Biochemist: The target is a DUF6950 domain-containing protein from a marine sediment metagenome, possibly just one domain of it.

Target sequence: MILPRVLDWRSRLVPWAEGLRGEPYEWGLTDCGKIACAALAEMFGQDIAALPPYTTAAEAVRVLSAAGGAGGIMQRLGAEPVTSMFLQSGAIVVDPDKGDEHFPGIYVYVEPILITSHLETGVEWYEREGVLGANAVVFNLWEALLPDG

Starting minibinder, 74 residues: MTAADYKARYYQRKLRRLLKRLKNASGKGRKVLMKLIKKVVKRMMAVSKQSPDVRQEEVEDILRDVIEAFREAQ

Predicted starting complex, target first:
């Protein structure tokens, strides 16, 4: 099945981003992996990433690894990796040189803001300038490839 | 909209999605989802008290749905 973004995906991301801003870090709810899943759910109207639930760091690492990592998930959904030069609103960004001991940096781009979550500070908003490293990979998903059923 | 309004709406949507997943969950996945739902309910209630746009009736309706979903999951 091919699923496009919902027509009002841009306007859905704004209140989503505002609702998350400054929230504390919680594995399974507001960690950077689940934030990315939530953004995709807003844009596509359903939980297209379908990550199993978890509540601990150890579970989160296992779940994401078993799914092939954030990049593997995005590629299976139909997004090809591109450089940050092609960053568009709604993108999921994976920066292997950022993040923490558990996860790489995983960001949602809600133009002009990159949104992620840190263990120490919770959900943070960043202006694009100077945030992403040279090895950051961008996934601009416009149509999701979903299994039938 | 205030910050509390945005947060209340965020947790309402999160809760609705978790309840949908709970309907089809079994075993360990069901237990994990119920634990997450309890955390989301707690946060939603806290931010809703500070939210001018969120009516108490909306919160009560969602809580009723949570209670029913938990009953069905047992």

Where does the binder sit?

Structural biologist: Its first helix lies along the target's Pro15 to Glu23 and reaches Glu42 and Asp47. Its second covers the target's Leu29 and Pro53 to Thr55. Every structure and binding outcome here is computed rather than measured.

Biochemist: Call the best design so far the template. The first replacement is glycine 29 to aspartate, in helix 2, where glycine grazes target Pro53. Would this variant bind more weakly or more strongly?

Structural biologist: Much more strongly, the prediction says, so it becomes the template. Binder Asp29 rests against that proline, and replacing flexible glycine may also steady the helix.

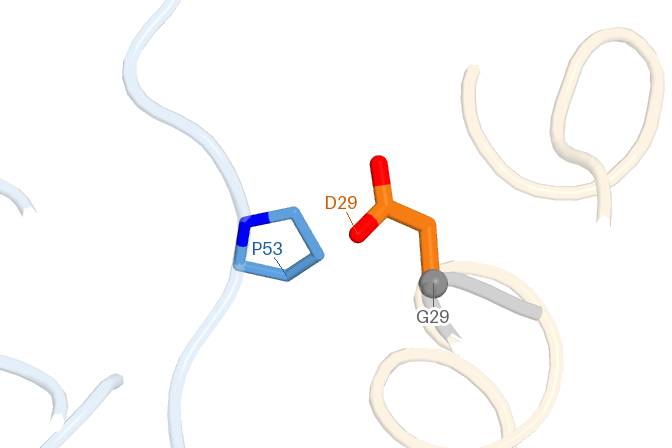
Glycine 29 to aspartate beside target Pro53, with the old residue gray, the new orange and the target blue. These views use one predicted model apiece and draw its polar contacts as dashes; the text counts only contacts that most of the models share.

Biochemist: Valine 32, in helix 2, contacts target Pro53 and Tyr54. Is the effect of valine 32 to arginine positive, negative or null?

Structural biologist: Strongly negative for predicted affinity. No reliable bound arrangement emerges, so there are no contacts to explain why.

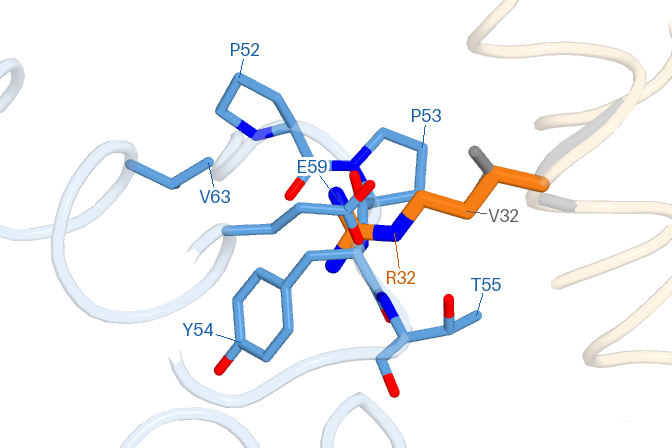
Valine 32 to arginine, overlaid on the template pose, near target Pro53, Tyr54 and Glu59.

Biochemist: Nearby lysine 28 has no lasting target contact in this template. After lysine 28 to glutamate, does binding go down?

Structural biologist: No, predicted binding stays level, and the template stands. Glutamate finds no steady partner either, which probably makes the charge reversal harmless.

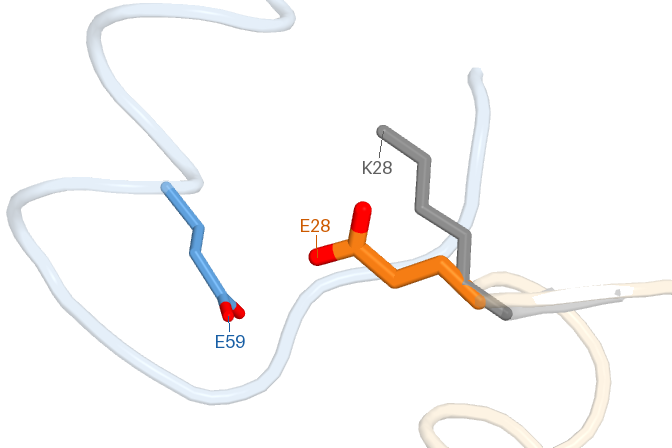
Lysine 28 to glutamate near target Glu59.

Biochemist: Tyrosine 6, in helix 1, touches target Pro15 and Glu18. Describe binding after tyrosine 6 to phenylalanine plus valine 32 to methionine.

Structural biologist: It is modelled as weaker than the template's. Phenylalanine keeps both contacts, while methionine keeps target Pro53 and trades Tyr54 for Thr55 and Glu59. Neither replacement can be blamed alone.

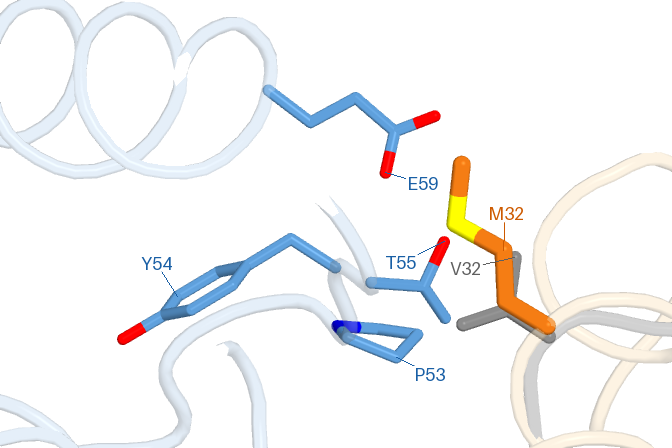
Valine 32 to methionine among target Pro53, Tyr54, Thr55 and Glu59.

Biochemist: Lysine 39, in helix 2, forms a salt bridge with target Glu26 and touches Leu29. Does lysine 39 to arginine bind more tightly or more loosely?

Structural biologist: More loosely, by prediction. Arginine keeps the leucine contact but loses the bridge, suggesting that geometry matters as well as charge.

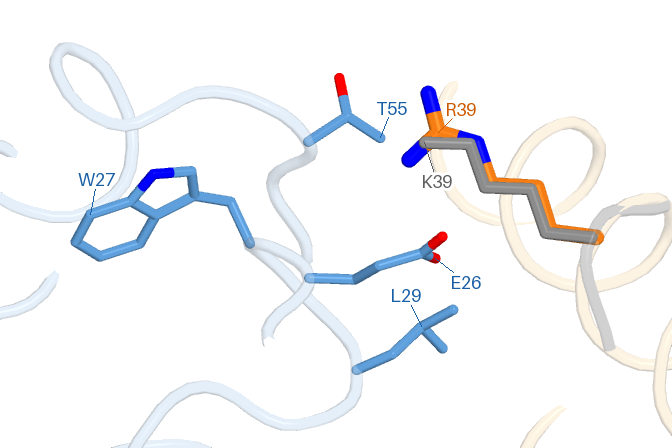
Lysine 39 to arginine near target Glu26 and Leu29.

Biochemist: Back beside target Pro15 and Glu18, is the binder worse after tyrosine 6 to arginine?

Structural biologist: No, it is expected to bind about the same, and the template stays. Arginine touches only the glutamate, while binder Lys14 gains a hydrogen bond to target Leu29's backbone. The ring seems dispensable.

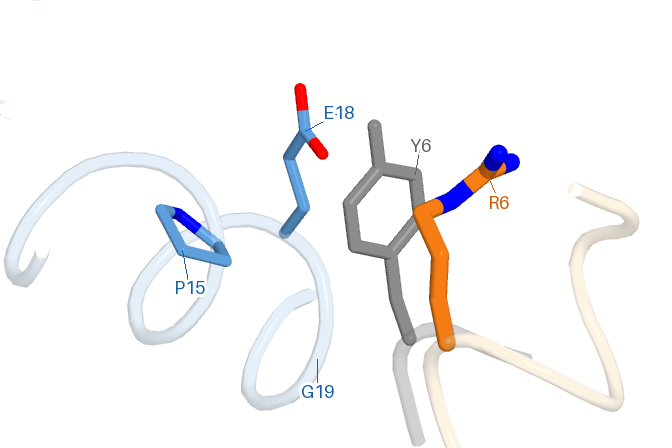
Tyrosine 6 to arginine near target Pro15 and Glu18.

Biochemist: In helix 1, arginine 13 pairs with target Glu42, and leucine 18 brushes target Leu29. Would arginine 13 to serine with leucine 18 to isoleucine be weaker or stronger?

Structural biologist: Weaker, in the model. Isoleucine still only brushes its neighbour, and serine scarcely reaches the glutamate. The lost salt bridge is a plausible cause, though not isolated here.

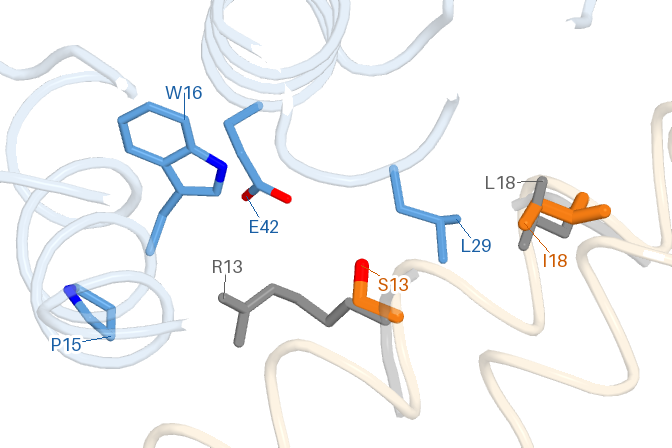
Arginine 13 to serine and leucine 18 to isoleucine, with target Glu42 and Leu29.

Biochemist: Leucine 36, in helix 2, nestles against target Gly28, Leu29 and Thr55. What effect does leucine 36 to arginine have on affinity?

Structural biologist: A large negative one is predicted, with no dependable placement of the binder. That snug patch probably suits a nonpolar side chain better than a charge.

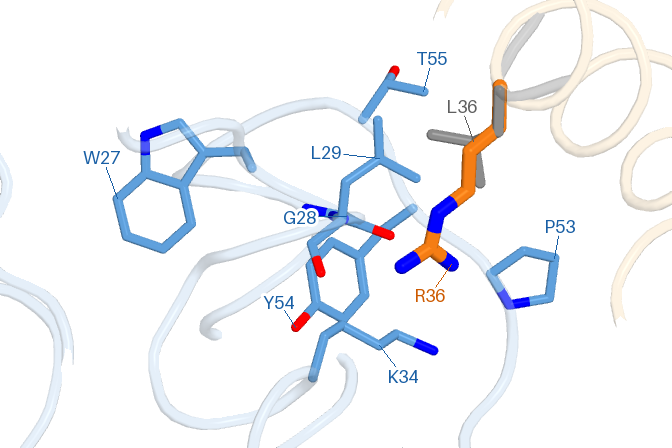
Leucine 36 to arginine, overlaid on the template pose, near target Gly28, Leu29 and Thr55.

Biochemist: Now aspartate 29 to tyrosine, lysine 39 to alanine and arginine 43 to lysine, all in helix 2. The aspartate touches target Pro53, and the others bridge to Glu26 and Glu23 respectively. Does binding fall?

Structural biologist: Yes, predicted binding falls sharply, and the binder's position becomes uncertain. Disturbed salt bridges may contribute, but the replacements cannot be separated.

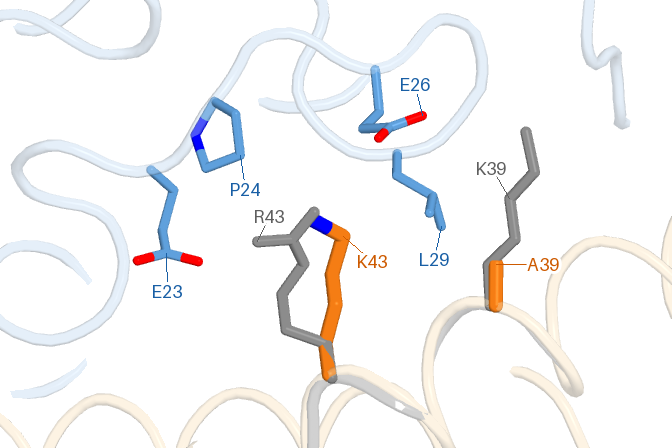
Arginine 43 to lysine and lysine 39 to alanine, overlaid on the template pose, near target Glu23 and Glu26.

Biochemist: Valine 40, in helix 2, leans on target Leu29, which leucine 18 skims. How does leucine 18 to alanine with valine 40 to methionine compare?

Structural biologist: It binds far more weakly in the prediction. Methionine still meets that leucine, while alanine loses touch. Such small contact changes don't explain so large a drop.

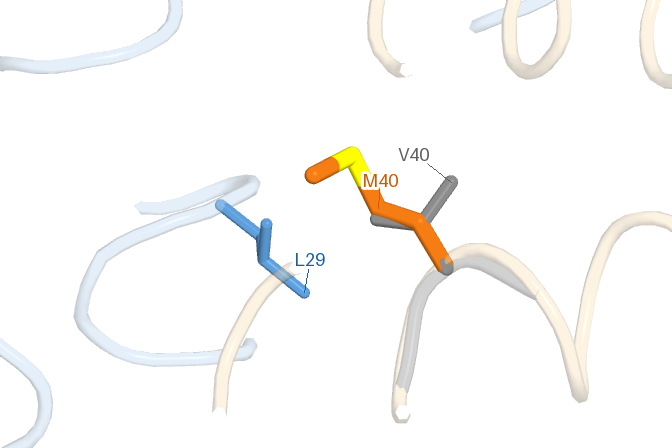
Valine 40 to methionine beside target Leu29.

Biochemist: Binder Arg13 and Arg17 both pair with target Glu42, and the latter touches Ala41. Is binding tighter or looser with arginine 13 to alanine and arginine 17 to asparagine?

Structural biologist: Much looser, as computed. Neither new residue holds a target contact, so losing both bridges is the likely cost.

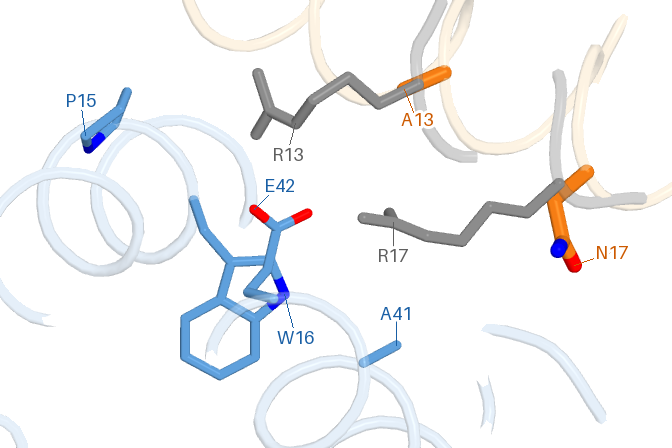
Arginine 13 to alanine and arginine 17 to asparagine, near target Ala41 and Glu42.

Biochemist: Is the binder worse with only arginine 13 to glutamate, opposite that same target Glu42?

Structural biologist: Yes, far worse by prediction. The bridge disappears and the two glutamates hardly meet, presumably because like charges repel.

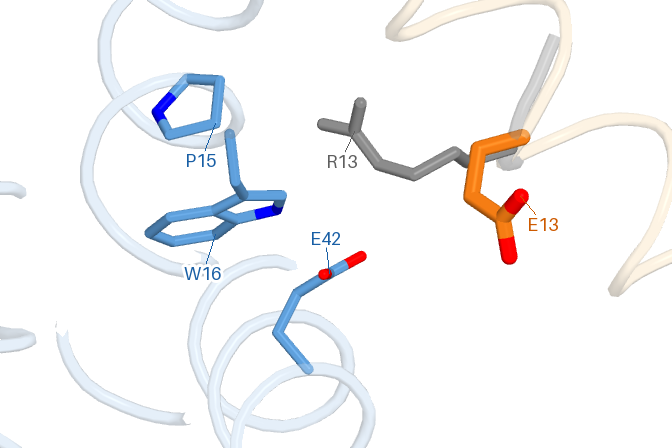
Arginine 13 to glutamate near target Pro15, Trp16 and Glu42.

Biochemist: Take tyrosine 11 to tryptophan, valine 32 to arginine and methionine 44 to valine. The tyrosine, in helix 1, hydrogen-bonds to target Glu23; the valine touches Pro53 and Tyr54; the methionine, in helix 2, has no steady target partner. Weaker or stronger?

Structural biologist: Stronger, the model suggests, and this becomes the template. Tryptophan keeps the hydrogen bond and adds target Leu29 and Thr30. Arginine lies along target Pro53 and Thr55 and bridges to Glu59, while the new valine makes no lasting contact. That arginine fared badly alone, so its companions apparently change what the position accepts, perhaps through the larger ring's anchoring.

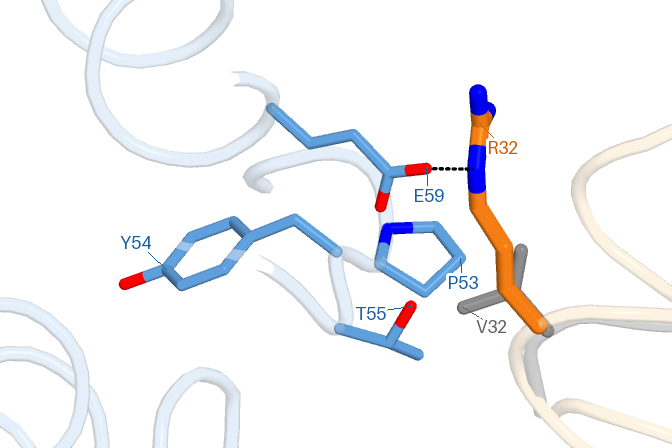
Valine 32 to arginine among target Pro53, Thr55 and Glu59.

Biochemist: Lysine 7, in helix 1, touches target Gly19, bonds to Arg21's backbone and bridges to Glu23. What is the effect of lysine 7 to asparagine with leucine 36 to proline, over target Leu29?

Structural biologist: Strongly negative for computed affinity, with no trustworthy complex. Proline could distort helix 2, and asparagine lacks lysine's reach and charge; either might be responsible.

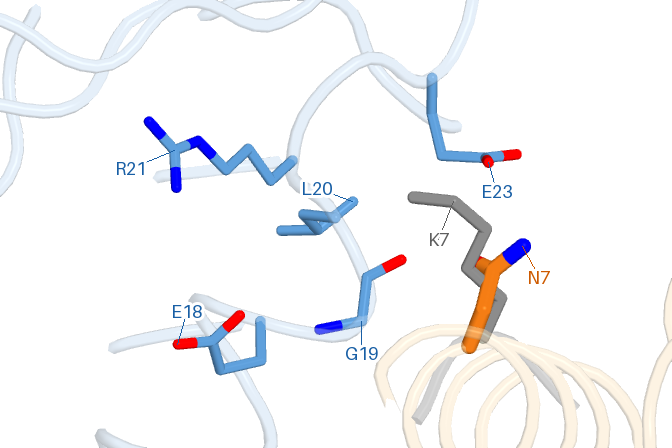
Lysine 7 to asparagine, overlaid on the template pose, near target Gly19, Arg21 and Glu23.

Biochemist: In helix 2, leucine 33 contacts target Pro53, while valine 47 has no stable target contact. Does binding drop after leucine 33 to tyrosine and valine 47 to histidine?

Structural biologist: No, it is predicted to rise, giving a new template. Tyrosine stays against the proline, histidine hydrogen-bonds to target Glu23, and binder Arg43 gains a bond to target Pro24's backbone. Both aromatic packing and the added polar contacts could help.

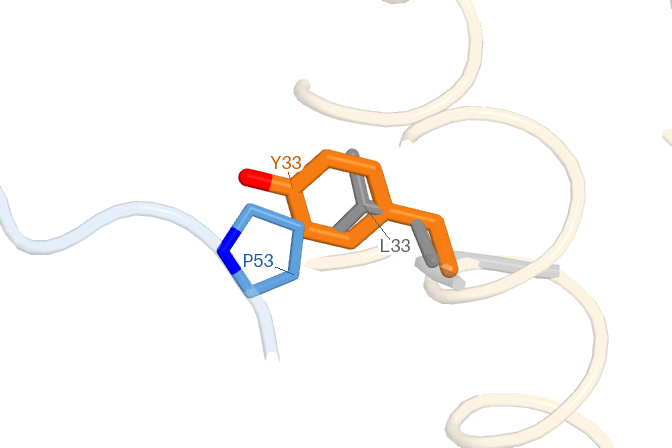
Leucine 33 to tyrosine beside target Pro53.

Biochemist: Leucine 36 still covers target Gly28, Leu29 and Thr55, and lysine 39 pairs with Glu26. Describe the variant with leucine 36 to tryptophan and lysine 39 to tryptophan.

Structural biologist: Its predicted binding is weaker. The rings add target Pro53 and Pro24 respectively, but the Glu26 bridge becomes a hydrogen bond, and binder Lys7 loses its own bridge. The bulk may shift the interface.

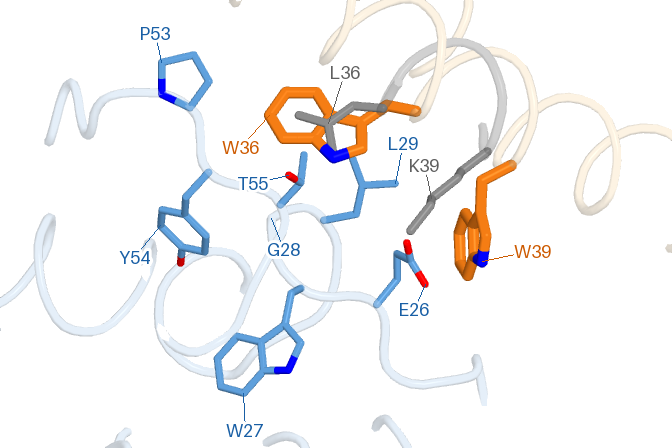
Leucine 36 to tryptophan and lysine 39 to tryptophan, near target Glu26, Leu29 and Pro53.

Biochemist: Arginine 17 now only grazes target Glu42, and arginine 32 bridges to Glu59. With arginine 17 to leucine, arginine 32 to alanine and leucine 36 to methionine, is binding tighter or looser?

Structural biologist: Neither; it is modelled as about equal, so the template stays. The new leucine has no steady contact, alanine keeps only target Pro53, and methionine holds Leu29 and Thr55. The bridge to target Glu59 seems optional in this combination.

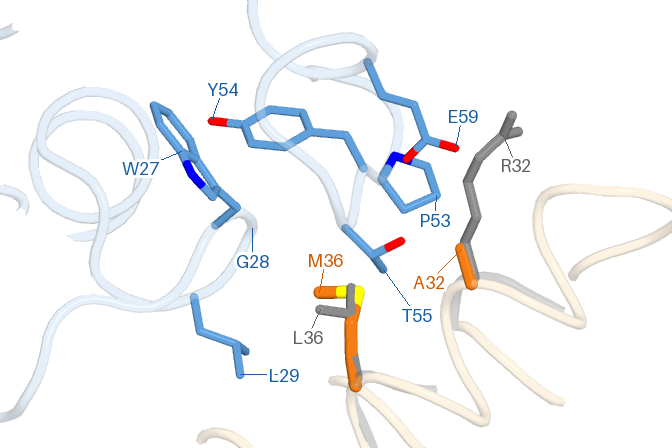
Leucine 36 to methionine and arginine 32 to alanine, near target Leu29, Pro53 and Thr55.

Biochemist: Is the binder worse after leucine 36 to lysine, against target Gly28, Leu29 and Thr55?

Structural biologist: Yes, much worse in the prediction, with no convincing bound position. As with arginine there, burying a charge is the likely problem.

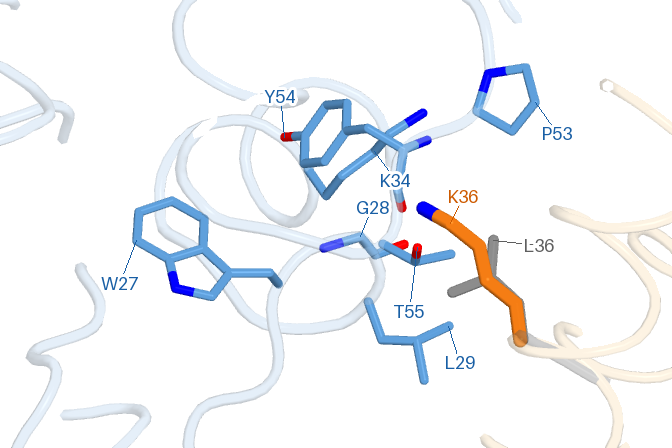
Leucine 36 to lysine, overlaid on the template pose, near target Gly28, Leu29 and Thr55.

Biochemist: Which design comes out best?

Structural biologist: The template carrying Trp11, Asp29, Arg32, Tyr33, Val44 and His47. It is predicted to bind far better than the start, with a confidently modelled interface.

Final sequence: MTAADYKARYWQRKLRRLLKRLKNASGKDRKRYMKLIKKVVKRVMAHSKQSPDVRQEEVEDILRDVIEAFREAQ

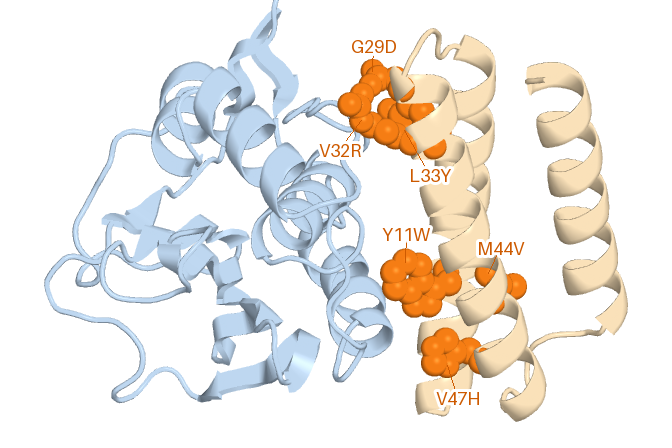
The final complex, with the target pale blue, the binder pale orange and side chains that differ from the start as orange spheres.

Biochemist: So what does this target want?

Structural biologist: The predictions favor a nonpolar centre ringed by partners for the target's acids. Binder Leu36 and Val40 cover target Leu29, aromatic Tyr10 and Trp11 meet target Leu20, and binder positions 29, 32 and 33 gather around target Pro53, with aspartate preferred over glycine at 29.

Around them, binder Lys7, Lys39, Arg43 and His47 engage target Glu23 and Glu26, and binder Arg21 pairs with target Asp47. Arginine is also favored at binder position 13, although its bridge is absent from the final model. Binder positions 6 and 28 look more forgiving, while 32 depends on context.

The predictions argue against a positive charge at binder position 36, glutamate at 13 and arginine at 39. Proline or tryptophan at 36 also looks risky, though each appears only alongside another replacement.